The target is the UPF0125 protein EV663_104171 from Pseudomonadota, or possibly one domain of it. Its site is a surface of strands and adjoining loops, which a 68-residue minibinder meets with helix 1, helix 3 and a loop.

Target sequence: MIVSIAYAKPNMQVWKNIDIAEGSCVRDVILASGLLEQFPEIDLDENKVGIFGALAKLDKPVKEGDRVEIYRPIHPDAERLDQK

Starting binder: GPSPAEEARFRAAYKAIGDRILDLLQNGSTRAEVRELRRRFEDSRAELAAFPEGYDLLDQFIRRLERQ

Predicted complex (target, then binder):
């Protein structure tokens, strides 16, 4: 099945499709994406994840067409500064 | 906590903005299209602000489009 995954920070935004087995969960999509290797700052104990803006546990099953999202932490100064 | 109807409106708005971002990233965009997307994103602020992390994600992709 095809799902997608997105992660963004000021100077790097990645949105890509993942072909993954039916019955996969959010964790499986994240691990298959390679984003943990590409972005070493991602820590699944700290970064929230979700599907279409709904927070999800890592063991939540995904379905065809879901968009898995890894969110960066909201920092008070980042809201004011709008860095690139 | 939000009602089921409020959550559905948030999710519909969130998905619609994300779908438009992806369309413009994949198919190219004009400055006018990106300004309209930014305006639509800001018009949905009441719904989207319920989830600041998701709001930030969408905003970062819109900023990418604005820089192109």
């Amino acid at each position: 099945m095809i799902v997608s995954i997105a992660y963004a920070k000021p100077n790097m935004q990645v949105w890509k499709n993942i072909d993954i087995a039916e019955g996969s969960c959010v964790r499986d999509v994240i691990l298959a994406s390679g984003l943990l290797e590409q972005f070493p700052e991602i820590d699944l104990d700290e970064n929230k994840v979700g599907i279409f803006g709904a927070l999800a546990k890592l063991d939540k099953p995904v379905k065809e067409g879901d968009r898995v999202e890894i969110y960066r932490p909201i920092h008070p100064d980042a809201e004011r500064l709008d860095q690139k | 906590g939000p009602s089921p109807a409020e959550e559905a409106r948030f999710r519909a708005a969130y998905k619609a903005i994300g779908d438009r971002i992806l369309d413009l990233l994949q198919n190219g965009s004009t400055r006018a299209e990106v300004r309209e997307l930014r305006r639509r994103f800001e018009d949905s602020r009441a719904e989207l602000a319920a989830f600041p992390e998701g709001y930030d994600l969408l905003d970062q992709f819109i900023r990418r489009l604005e820089r192109q």

All structures and effects on binding described here come from computation, not from experiment. Mutations are always in the binder, and each design is made from and compared with the reference, the best binder so far.

## Design 1

Q: Binder Y14 touches target F52, G53 and E69, binder D56 pairs with target R72, and binder F61 lies across the strands bearing target A8 and W15. Will the target be bound less tightly after Y to F at position 14, D to E at position 56 and F to D at position 61?

A: Yes, far less tightly, by prediction. No reliable pose emerges. Putting a charge on the nonpolar patch under position 61 is a plausible cause, though not an isolated one.

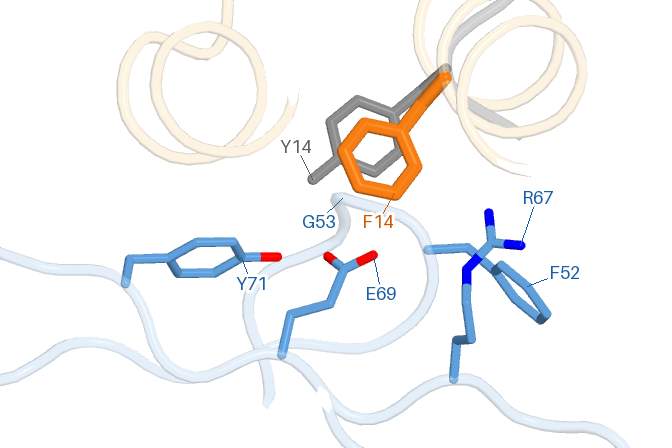
Y to F at position 14, overlaid on the earlier pose, with the old side chain gray, the new one orange and target F52, G53 and E69 blue. The close-ups each come from a single predicted structure, whose polar contacts are dashed; the text goes by what most predictions agree on, which may be fewer bonds.

## Design 2

Q: Binder P52, in the loop, only grazes target I74. What is your best estimate of whether P to V at position 52 strengthens, weakens or preserves binding?

A: It strengthens binding, by this computed estimate, and the design becomes the reference. Valine rests against target I74, while binder L57 gains target A6 and binder F10 leaves target G53. Better nonpolar contact, or a backbone freed from proline's ring, may explain the gain.

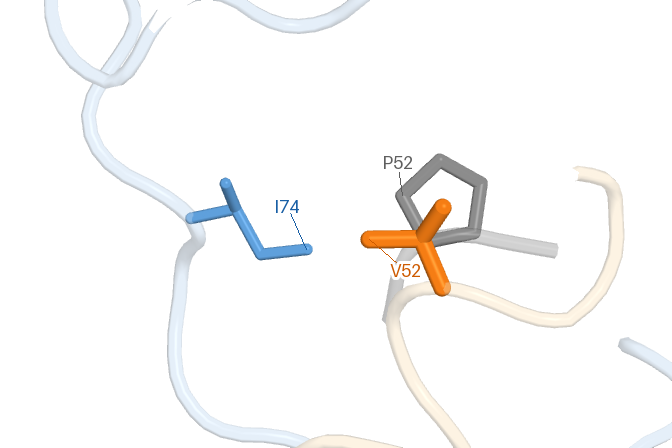
P to V at position 52, with target I74.

## Design 3

Q: Binder L22, in helix 1, leans on target W15. May I ask whether L to Y at position 22 reduces the binder's hold?

A: No, the predicted hold is about the same, and the reference keeps leucine. Tyrosine also meets target W15, suggesting that either bulky side chain can cover this ring.

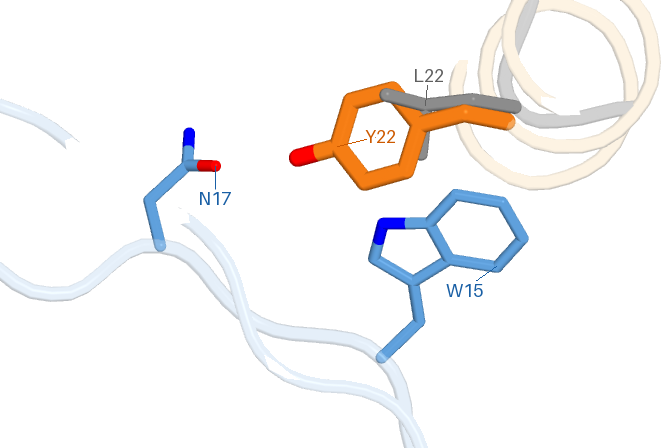
L to Y at position 22, with target W15 and N17.

## Design 4

Q: Binder Y14 hydrogen-bonds to target E69, binder A50 has no lasting contact, and binder F51 touches target G53. Does the variant with Y to F at position 14, A to Q at position 50 and F to Y at position 51 show enhanced affinity?

A: Yes, predicted affinity is enhanced, and all three mutations enter the reference. Binder F14 keeps target F52 and G53 but loses E69, and neither Q50 nor Y51 of the binder makes a steady contact. Binder V52 now meets target G53. Binder E53 trades its salt bridge to target K48 for contact with target L55 and a backbone hydrogen bond to target G53. The loop may be better seated, but no single mutation can take the credit.

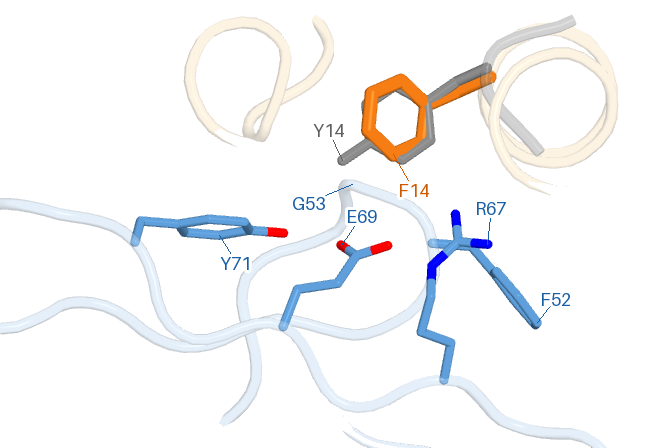
Y to F at position 14, with target F52, G53 and E69.

## Design 5

Q: Binder E7, in helix 1, has no steady partner, while binder E53 lies against target L55 and Y71. Will the target be bound less tightly after E to R at position 7 and E to Y at position 53?

A: No, more tightly in the model, and this becomes the reference. Binder R7 also lacks a partner. Binder Y53 keeps the backbone bond and spreads over target K48, L55 and Y71. Its ring plausibly suits their nonpolar portions, although the changed overall charge could also contribute.

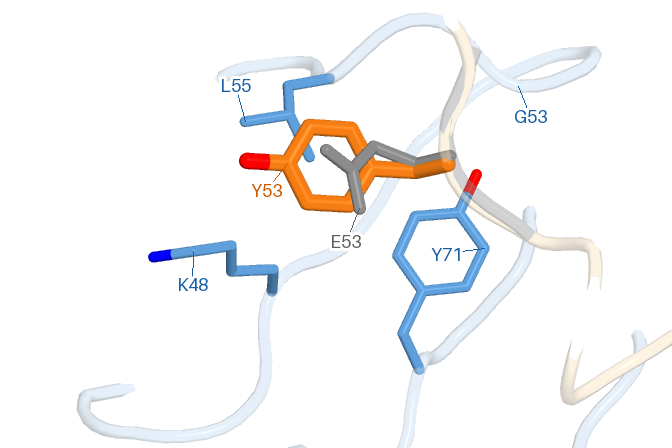
E to Y at position 53, with target K48, G53, L55 and Y71.

## Design 6

Q: Binder F14 covers target F52 and G53. Would you estimate that F to V at position 14 strengthens, weakens or preserves binding?

A: It greatly weakens predicted binding, so the reference stands. Valine reaches only target F52, and the binder loop also loses its packing and backbone bond at target G53. The larger ring probably fills space that helps seat the loop.

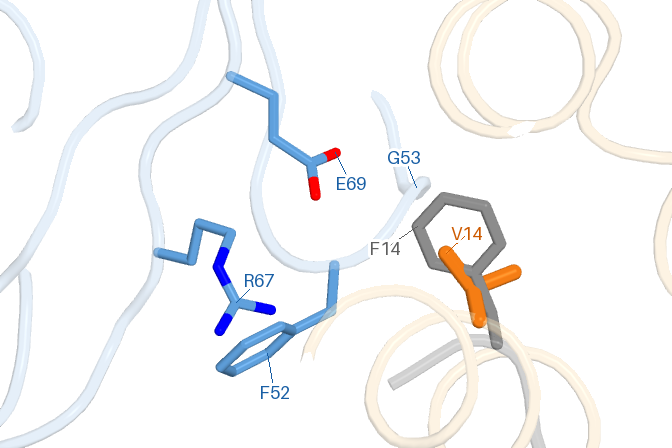
F to V at position 14, with target F52 and G53.

## Design 7

Q: Binder I21 touches target W15, binder V52 meets target G53, and binder Y53 covers target K48, L55 and Y71. Do I to F at position 21, V to T at position 52 and Y to D at position 53 reduce the hold?

A: Yes, the modelled hold is sharply reduced. Binder F21 stays on target W15, and binder T52 hydrogen-bonds to the target G53 backbone. Binder D53 pairs with target K48 but loses target L55 and the backbone bond. The new polar contacts seem not to repay those losses.

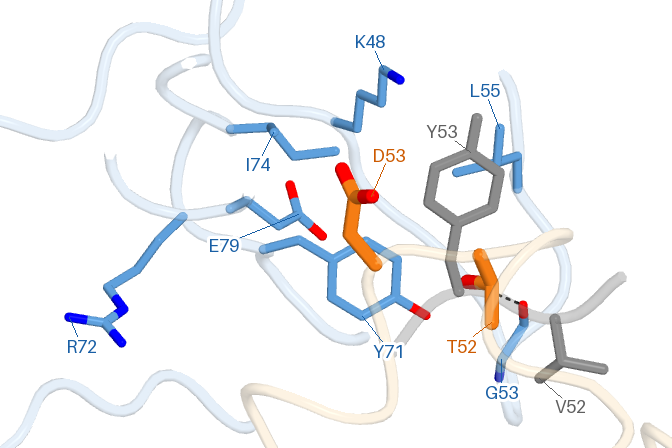
Y to D at position 53 and V to T at position 52, with target K48, G53, L55 and Y71.

## Design 8

Q: Binder F14 and Y53 both engage target G53 and its surroundings, and binder Q60 touches target A8 and K9. Is affinity enhanced by F to Y at position 14, Y to E at position 53 and Q to D at position 60?

A: No, computed affinity is much diminished. Binder Y14 hydrogen-bonds to target E69, and binder E53 and D60 form salt bridges with target K48 and R72. However, the loop loses target L55 and its bond to target G53, so close fit may matter more here than charge pairing.

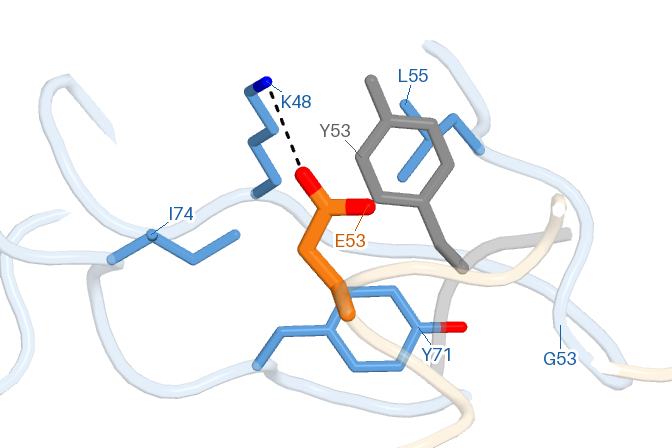
Y to E at position 53, with target K48, G53, L55 and Y71.

## Design 9

Q: Binder F14 rests on target F52 and G53, while binder G18 scarcely reaches target W15 and R67. Will binding be less tight after F to S at position 14 and G to L at position 18?

A: Yes, it is predicted to be far less tight. Serine hydrogen-bonds to the target F52 backbone and leucine meets target R67, but neither appears to make up for the missing ring.

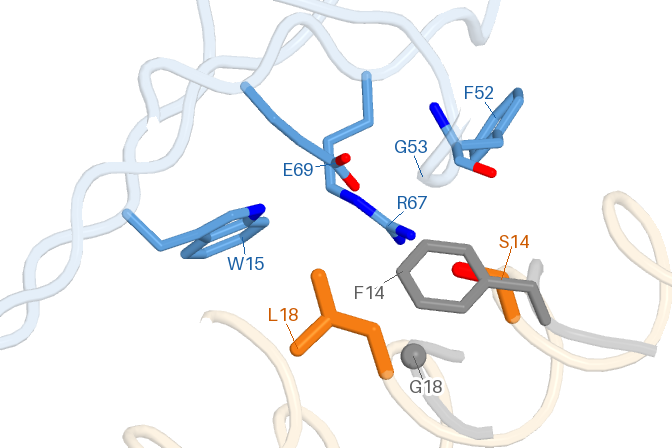
F to S at position 14 and G to L at position 18, with target W15, F52 and R67.

## Design 10

Q: Binder K15 touches target F52, binder G54 grazes target Y71, and binder L57 nestles against target A6, Y7, A8 and E69. What is your estimate for binding after K to H at position 15, G to L at position 54 and L to E at position 57?

A: It weakens greatly, by this computed estimate. With no trustworthy pose, contacts cannot explain why. Placing a glutamate near target E69 is one possible cause, and crowding at position 54 is another.

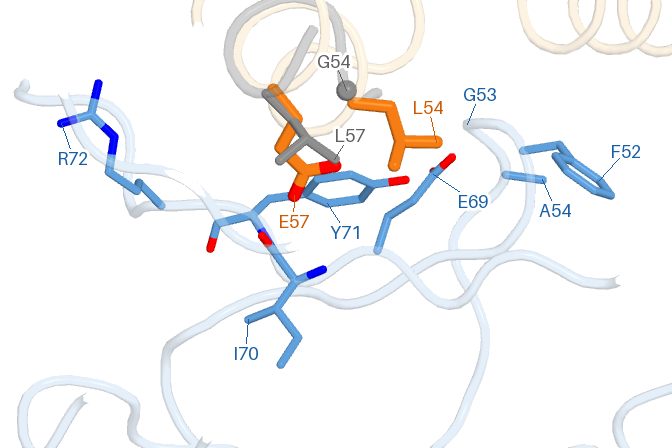
L to E at position 57 and G to L at position 54, overlaid on the earlier pose, with target E69, I70 and Y71.

## Design 11

Q: Binder R11 hydrogen-bonds to the target I51 backbone and touches target A54, while binder F14 covers target F52 and G53. Do R to I at position 11 and F to S at position 14 loosen the hold?

A: Yes, the predicted hold is reduced. Both new residues touch target F52, and serine hydrogen-bonds to its backbone and to target R67. The binder loop loses target G53, again consistent with a supporting role for the ring.

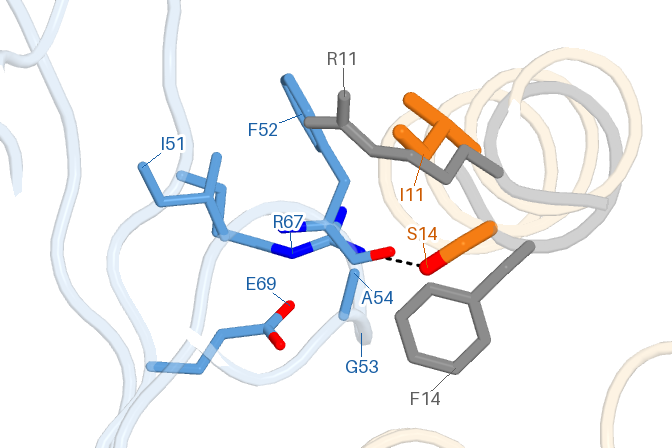
F to S at position 14 and R to I at position 11, with target I51, F52, A54 and R67.

## Design 12

Q: Binder L57 sits on target A6, Y7, A8 and E69, and binder R67 brushes target P10 and Q13. Does the variant with L to R at position 57 and R to K at position 67 show enhanced affinity?

A: No, predicted affinity is greatly diminished, and the pose is uncertain. The change at position 67 is conservative, so the likelier cause is a long, charged side chain in leucine's place.

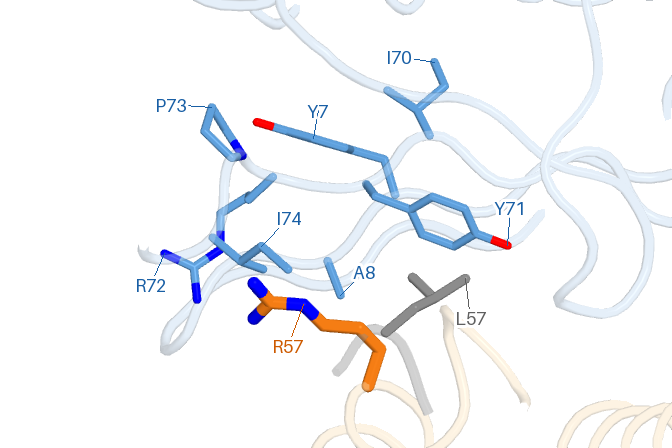
L to R at position 57, with target Y7, A8, Y71 and R72.

## Design 13

Q: Binder R64, in helix 3, lies along target Q13. Will the target be bound less tightly after R to N at position 64?

A: Yes, less tightly, by prediction. Asparagine hydrogen-bonds to target Q13 and the backbones of target K9 and N11, yet the binder loop loses target G53. Satisfying the shorter side chain may shift the whole binder.

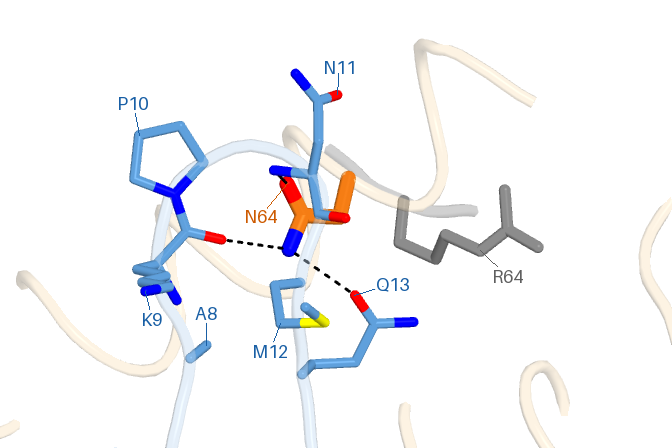
R to N at position 64, with target K9, N11 and Q13.

## Design 14

Q: Binder F14 covers target F52 and G53, binder D19 skims target R67, and binder V52 meets target G53. Would you expect F to D at position 14, D to Y at position 19 and V to E at position 52 to strengthen, weaken or preserve binding?

A: They weaken it severely in the model. Binder D14 pairs with target R67 but sits near the like charge of target E69. Binder Y19 finds no steady partner, and binder E52 moves to target I74. Repulsion and lost packing may both contribute.

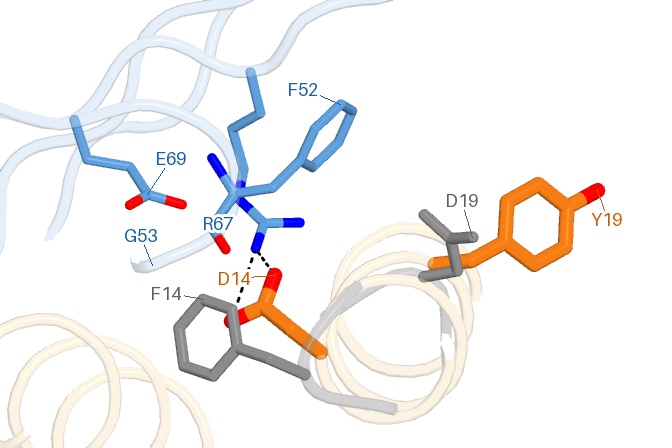
F to D at position 14 and D to Y at position 19, with target F52, R67 and E69.

## Design 15

Q: Binder Y53 covers target K48, L55 and Y71, and binder Q60 touches target A8 and K9. May I ask whether Y to S at position 53 and Q to R at position 60 reduce the hold?

A: Yes, the computed hold is reduced. Serine keeps the backbone bond but loses target K48. Arginine approaches target R72, whose salt bridge with binder D56 disappears. A smaller contact surface and charge repulsion are both plausible causes.

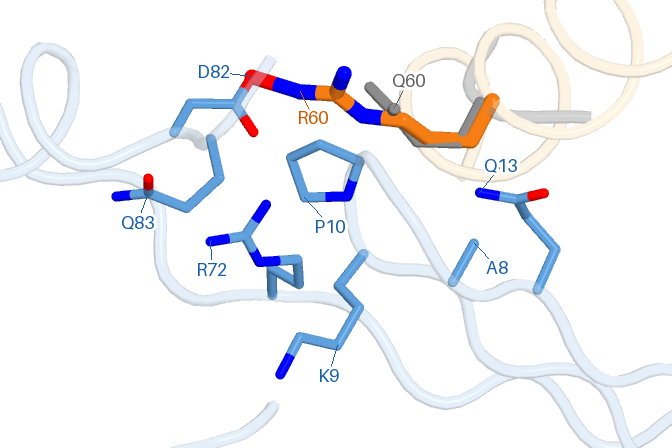
Q to R at position 60, with target A8, P10 and R72.

## Design 16

Q: Binder L22 leans on target W15, and binder Y53 on target K48, L55 and Y71. Do L to A at position 22 and Y to E at position 53 enhance affinity over the reference?

A: No, predicted affinity falls steeply. Alanine still touches target W15, presumably covering less of it. Glutamate pairs with target K48 but gives up target L55 and the backbone bond, which again looks like a poor trade.

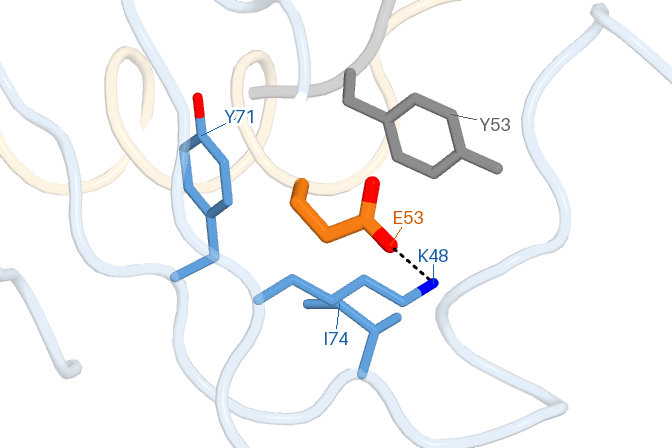
Y to E at position 53, with the old binder overlaid on the new pose beside target K48, Y71 and I74.

## Design 17

Q: Binder K15 rests on target F52, and binder Y53 on target K48, L55 and Y71. Will binding be less tight after K to E at position 15 and Y to F at position 53?

A: Yes, far less tight, by prediction. Both residues keep their packing partners and phenylalanine adds target I74, but the backbone bond to target G53 is gone. The contacts do not reveal whether the missing hydroxyl or the reversed charge is responsible.

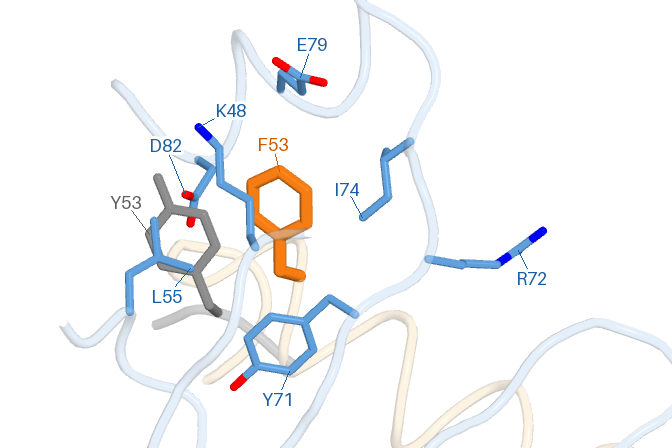
Y to F at position 53, with target K48, L55, Y71 and I74.

## What the predictions favor

Design 5 is the best overall, with far better predicted binding than the start and a confidently modelled interface. It combines the mutations of designs 2, 4 and 5, giving the binder R7, F14, Q50, Y51, V52 and Y53.

Final binder: GPSPAERARFRAAFKAIGDRILDLLQNGSTRAEVRELRRRFEDSRAELAQYVYGYDLLDQFIRRLERQ

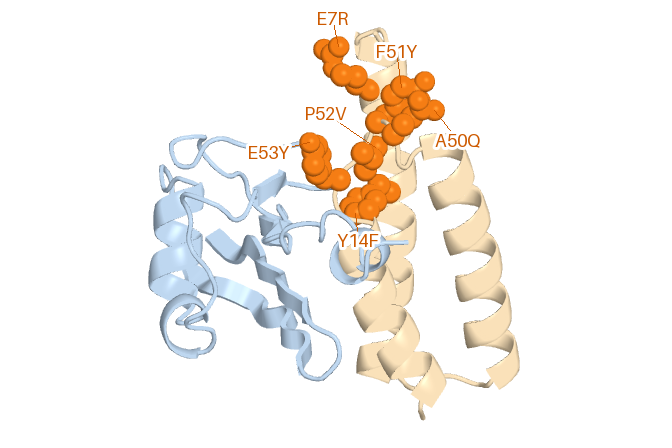
The final complex, with the target pale blue, the binder pale orange and side chains that differ from the start as orange spheres.

Around target F52 and G53, the predictions favor phenylalanine at binder position 14 and valine at position 52. At position 53 they favor tyrosine, with its side chain over target K48, L55 and Y71 and its backbone bonded to target G53.

On the target strands they favor nonpolar side chains: binder L57 and F61 over target A6 and A8, and binder I21 and L22 against target W15, with tyrosine tolerated at position 22. At the edges, the best model keeps binder R11 on the target I51 backbone, binder D56 paired with target R72, and binder R64 along target Q13.

The predictions argue against small side chains at position 14, acidic ones at position 53, charges at positions 57, 60 and 61, and asparagine at position 64, although much of this evidence comes from combined mutations. Above all, they disfavor extra hydrogen bonds or salt bridges that come at the cost of close packing around target G53.